The target is a dithiol-disulfide isomerase from Haemophilus.

Target sequence: MSKTEILFSNNWNVRVSDPGEEGNVNHFFETVYLTLEAKIENGKAAYEFVRKVEDDVKVQRQFTDLDELFEFLGQYLSPVALGNVGVKIGQLNLT

Starting nanobody, numbered sequentially along the chain: QVQLQESGGGLVQAGGSLRLSCAASGNPYSLRFMGWYRQAPGKEREFVAAIVYDGGTGYADSVKGRFTISRDNAKNTVYLQMNSLKPEDTAVYYCASLGFAYWGQGTQVTVSS

All structures and binding outcomes described here are computed rather than measured.

The first step mutates the binder's glycine 58, in CDR2, to arginine, yielding a variant predicted to grip the target less firmly than the starting nanobody. Neither has a reliable pose, so contacts cannot explain the difference. The starting sequence remains the template, the best design so far, on which each step builds.

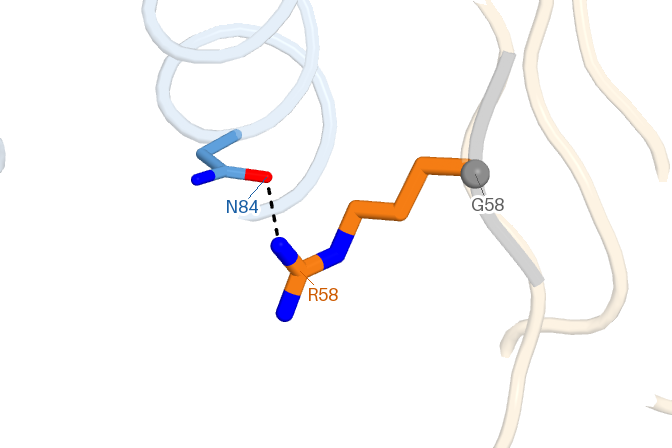
Glycine 58 to arginine near target Asn84, with the old binder overlaid on the new pose (old side chain gray, new one orange, target residues blue). These views use one predicted model apiece and draw its polar contacts as dashes; the text counts only contacts that most of the models share.

Step two changes glycine 56 to glutamate and glycine 58 to proline, and predicted target engagement falls below the template's. The pair adds negative charge and stiffens CDR2, but with no dependable pose, neither effect can be blamed. Both mutations are dropped.

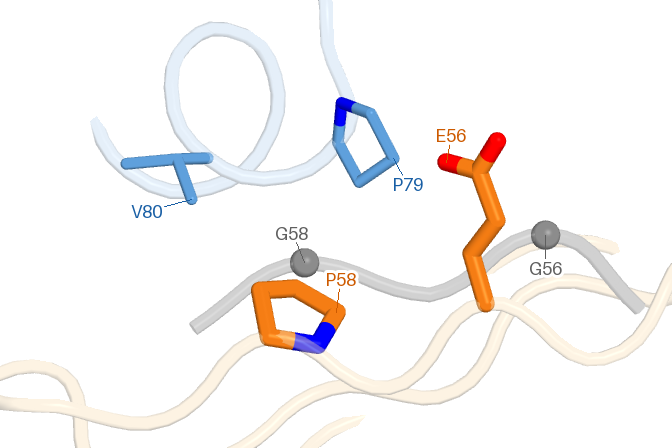
Glycine 56 to glutamate and glycine 58 to proline, with target Pro79 and Val80.

Step three combines arginine 32 to asparagine in CDR1 with phenylalanine 100 to tryptophan in CDR3. The variant's computed affinity appears about the same as the template's. Asn32 finds no consistent partner and Trp100 only grazes the target's Leu66, so the larger ring seems to bury little surface. The template is unchanged.

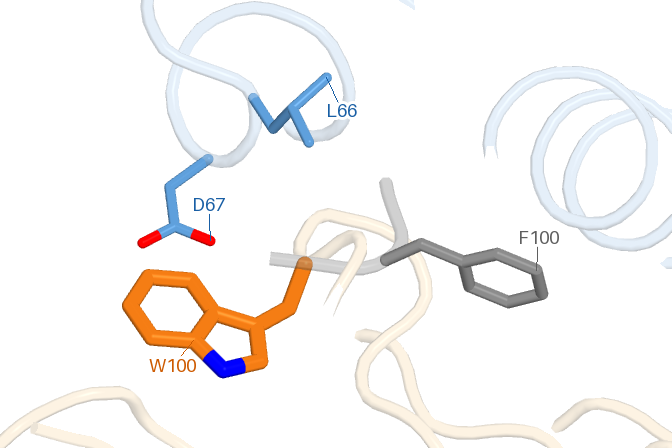
Phenylalanine 100 to tryptophan near target Leu66 and Asp67, with the old binder overlaid on the new pose.

In step four, tyrosine 29 to leucine in CDR1, together with glycine 58 to glutamine, gives a binder expected to hold the target less firmly than the template. The pose is still uncertain, and the two effects cannot be separated. Neither mutation is kept.

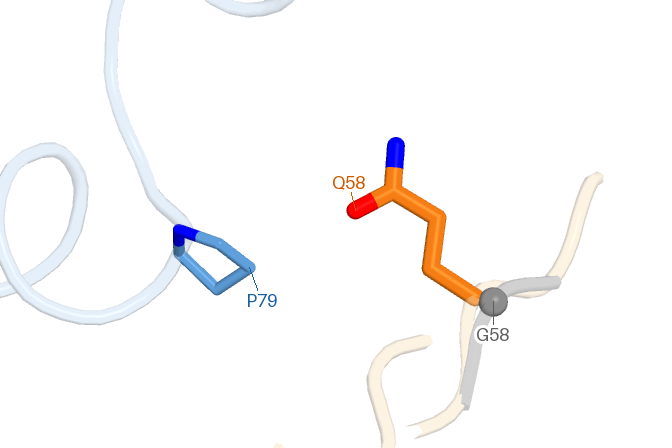
Glycine 58 to glutamine near target Pro79, with the old binder overlaid on the new pose.

Step five pairs valine 52 to glycine in CDR2 with leucine 98 to lysine in CDR3, reducing modelled engagement relative to the template. Two hydrophobic side chains are lost, though no trustworthy pose shows whether that is the cause. The pair is discarded.

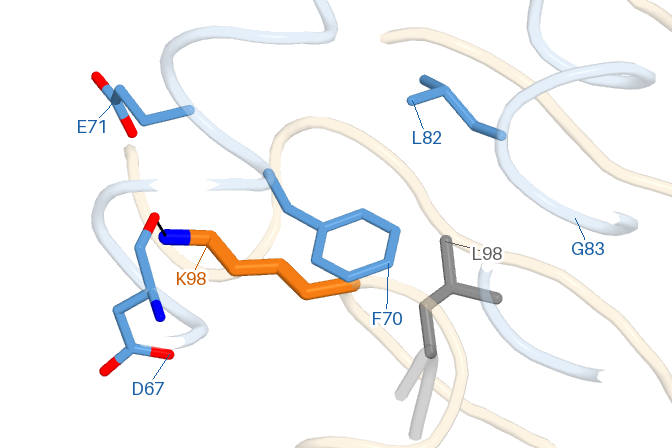
Leucine 98 to lysine, with target Asp67, Phe70 and Glu71.

Step six changes glycine 58 to phenylalanine, and predicted affinity seems lower than the template's. An aromatic ring offers ample packing surface, but the binder still fails to settle on the target, so the template stands.

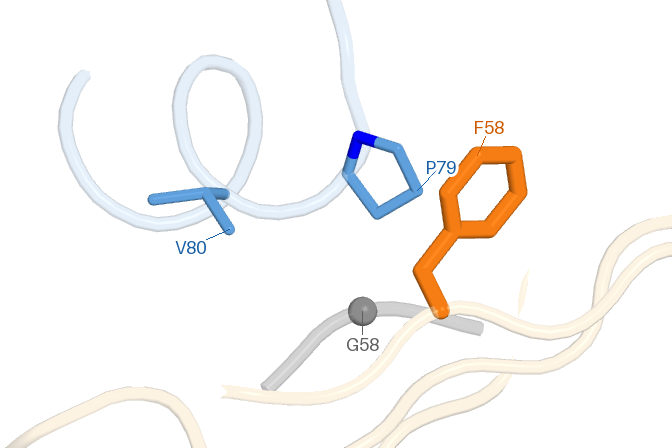
Glycine 58 to phenylalanine, with target Pro79 and Val80.

In step seven, glycine 58 to threonine yields a binder with a weaker predicted grip than the template, and is set aside. The pose remains unresolved, but threonine is small and polar, so large size alone is unlikely to explain the results at this position.

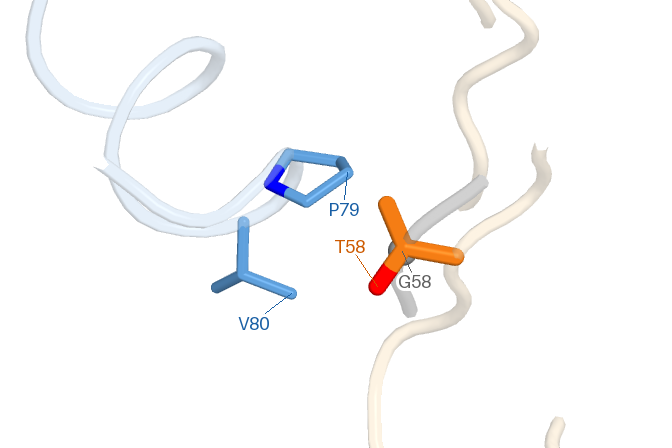
Glycine 58 to threonine, with target Pro79 and Val80.

Step eight makes glycine 58 to proline on its own, and computed engagement is lower than the template's. No reliable contacts emerge. Proline is thus unfavorable even without the Glu56 of step two, and glycine stays.

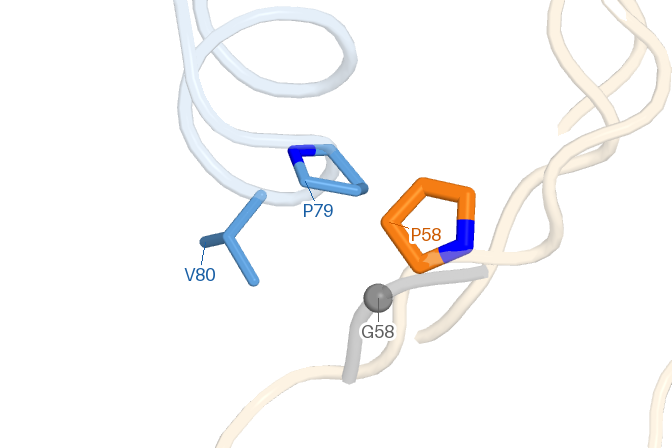
Glycine 58 to proline, with target Pro79 and Val80.

Step nine mutates leucine 98 to histidine, and the variant's affinity is predicted to exceed the template's. Where there was no dependable pose, the binder's His98 now rests against the target's helical Asp67 and hydrogen-bonds to it. Histidine can donate a hydrogen bond to a carboxylate, which leucine's side chain cannot, and this plausibly anchors CDR3. The variant becomes the template.

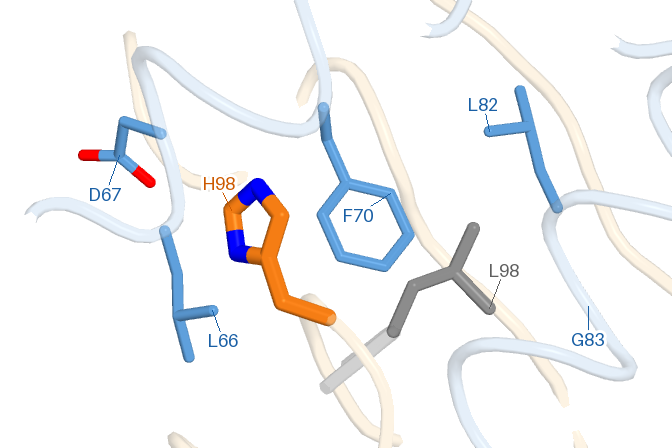
Leucine 98 to histidine, with target Leu66, Asp67 and Phe70.

In step ten, phenylalanine 33 to methionine in CDR1 produces a binder expected to grip less firmly than the new template. Phe33 lies against the target's Phe70 and Leu82, whereas with Met33 the pose becomes uncertain. Methionine is also hydrophobic, so the patch probably favors the shape of a broad, rigid ring. Phe33 is retained.

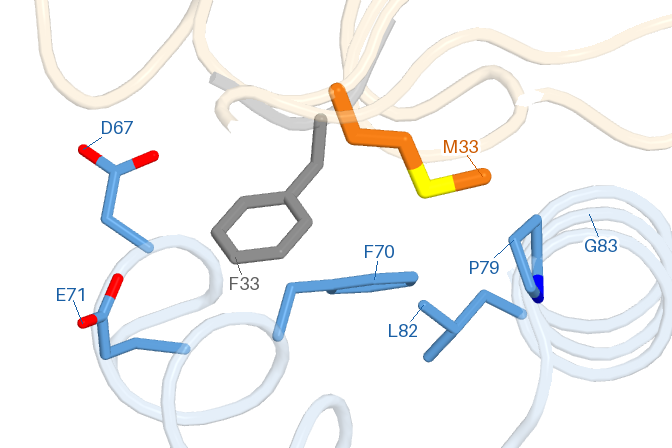
Phenylalanine 33 to methionine, with target Phe70 and Leu82 among the residues drawn.

Step eleven changes glycine 58 to valine, and modelled engagement drops far below the template's. Gly58 just brushes the target's Pro79 and Val80, and valine leaves no reliable pose. Every replacement tried here has fared worse, suggesting that there is no room for a side chain, or that CDR2 needs glycine's backbone freedom. The template keeps it.

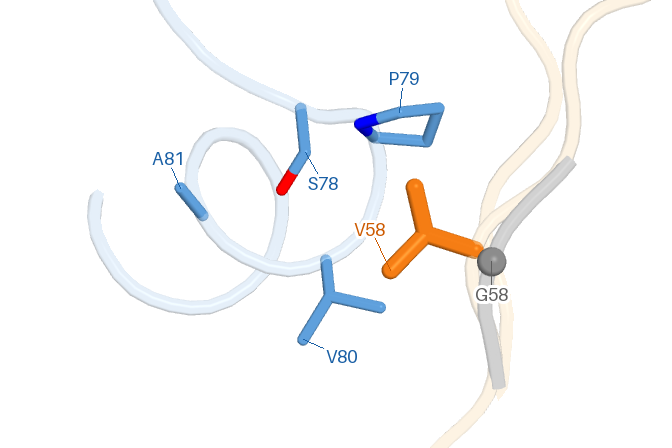
Glycine 58 to valine near target Pro79 and Val80, with the variant overlaid on the earlier design's pose.

Step twelve mutates phenylalanine 33 to proline, and computed affinity appears much lower than the template's. The pose that placed Phe33 against the target's Phe70 and Leu82 no longer holds. Like methionine, proline lacks the aromatic ring, and it may also distort the backbone, which could explain the larger loss. The mutation is dropped.

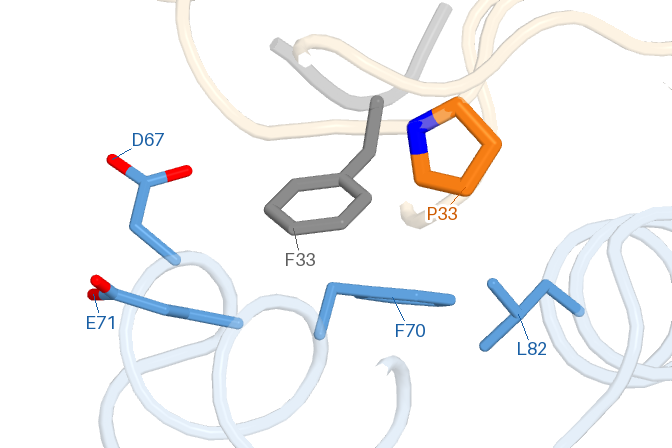
Phenylalanine 33 to proline, with target Asp67, Phe70, Glu71 and Leu82.

In step thirteen, arginine 32 to tyrosine and glycine 56 to arginine yield a binder predicted to grip far more firmly than the template. Position 32 trades a salt bridge with the target's Glu71 for packing against Phe70, Glu71 and Gly74. Gly56 only skimmed the target's Pro79, whereas Arg56 lies against it and hydrogen-bonds to the backbone of Gly74 and the loop residue Leu77. Arginine's reach and several donors suit exposed backbone carbonyls.

Elsewhere, the binder's Phe33 gains contact with Gly83, and its Tyr29 leaves Asp67. This step cannot divide the credit between the two mutations, and both enter the template.

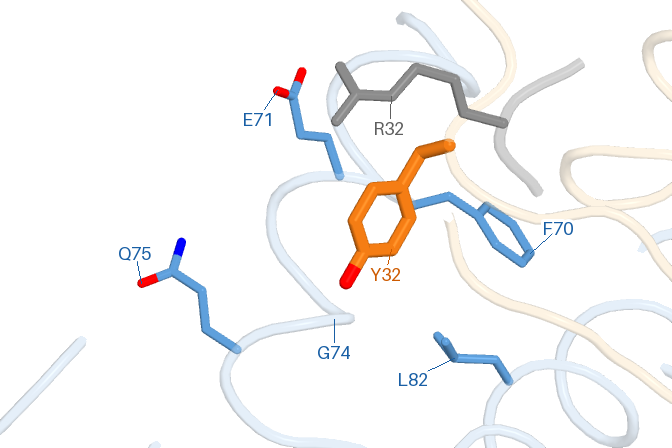
Arginine 32 to tyrosine, with target Phe70, Glu71 and Gly74.

Step fourteen changes tyrosine 29 to arginine, improving predicted engagement over the template. Tyr29 had no lasting contact, while Arg29 forms a salt bridge with the target's Glu71, likely helping by giving that acid a positive partner again. The binder's Phe33 also settles against Pro79, and its Phe100 against Gly90. Arg29 is carried forward.

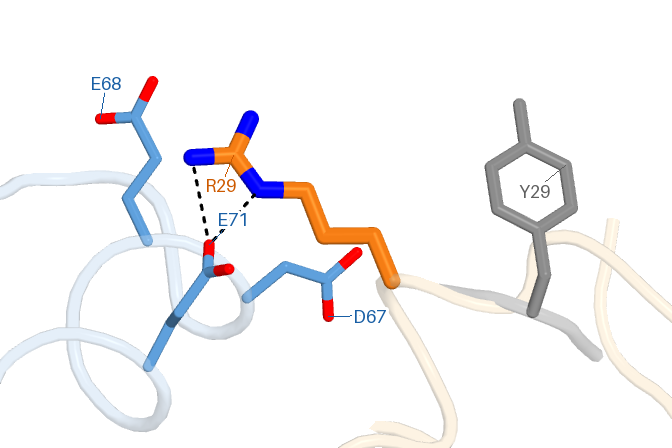
Tyrosine 29 to arginine near target Asp67, Glu68 and Glu71, with the old binder overlaid on the new pose.

Step fifteen reverts tyrosine 32 to arginine, and expected affinity seems about equal to the template's. Packing on the target's Phe70, Glu71 and Gly74 gives way to a glancing contact with Glu71, and the binder's Phe33 leaves Pro79. The contacts do not explain why this costs so little. The result hints that Arg56 drove the gain in step thirteen, although Arg29 may now be compensating. The template keeps Tyr32.

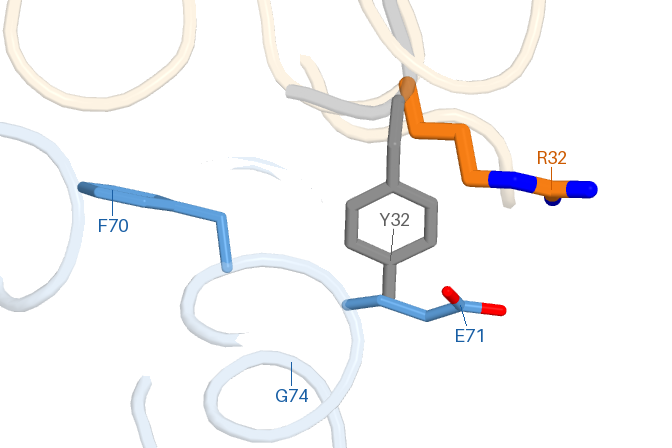
Tyrosine 32 to arginine, with target Phe70, Glu71 and Gly74.

In step sixteen, glycine 99 to proline in CDR3 gives a binder predicted to hold far less firmly than the template. Gly99 lightly touches the target's Phe70, Gly86, Ile89 and Gly90, while Pro99 presses against Phe70 and Gly86. The binder's Phe100 gains packing on Gly86 and Val87, and Arg56 regains a hydrogen bond to the Leu77 backbone.

However, the binder's Tyr102 loses its hydrogen bond to Asp67, Ala101 leaves Leu66, and Phe33 leaves Pro79. Proline probably reshapes CDR3, making local contacts at the expense of more valuable ones. Gly99 stays.

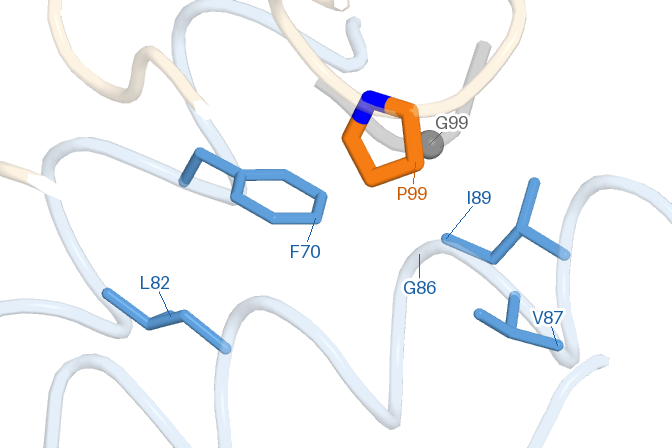
Glycine 99 to proline, with target Phe70, Gly86 and Ile89 among the residues drawn.

The best design is the template from step fourteen, carrying Arg29, Tyr32, Arg56 and His98. It is predicted to bind far better than the start, with moderate confidence in the modelled interface.

Its sequence is: QVQLQESGGGLVQAGGSLRLSCAASGNPRSLYFMGWYRQAPGKEREFVAAIVYDGRTGYADSVKGRFTISRDNAKNTVYLQMNSLKPEDTAVYYCASHGFAYWGQGTQVTVSS

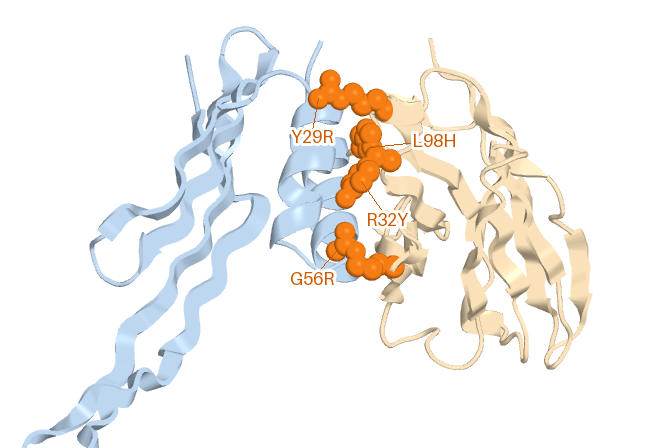
The whole final complex, with the target pale blue, the binder pale orange and the side chains that differ from the start as orange spheres.

The predictions favor a binder that covers this target's hydrophobic helical surface and supplies donors to the polar groups around it. The target's Asp67 takes hydrogen bonds from His98, Ser30 and Tyr102, with histidine preferred to leucine at 98. Its Glu71 suits a positive partner, Arg29, and its Gly74 backbone suits a long donor such as Arg56. Position 32 is more forgiving, accepting tyrosine or arginine.

At the center, the predictions favor keeping the aromatic Phe33 against the target's Phe70, Pro79, Leu82 and Gly83. Supporting packing comes from the binder's Ala50 and Val52 on Pro79, framework Phe47 on Val80 and Gly83, framework Tyr37 on Val87, Phe100 on Gly90 and Ala101 on Leu66, although none of these was tested alone. The changes to avoid, by these predictions, are giving up the ring at 33, adding a side chain at 58, and placing proline at 99.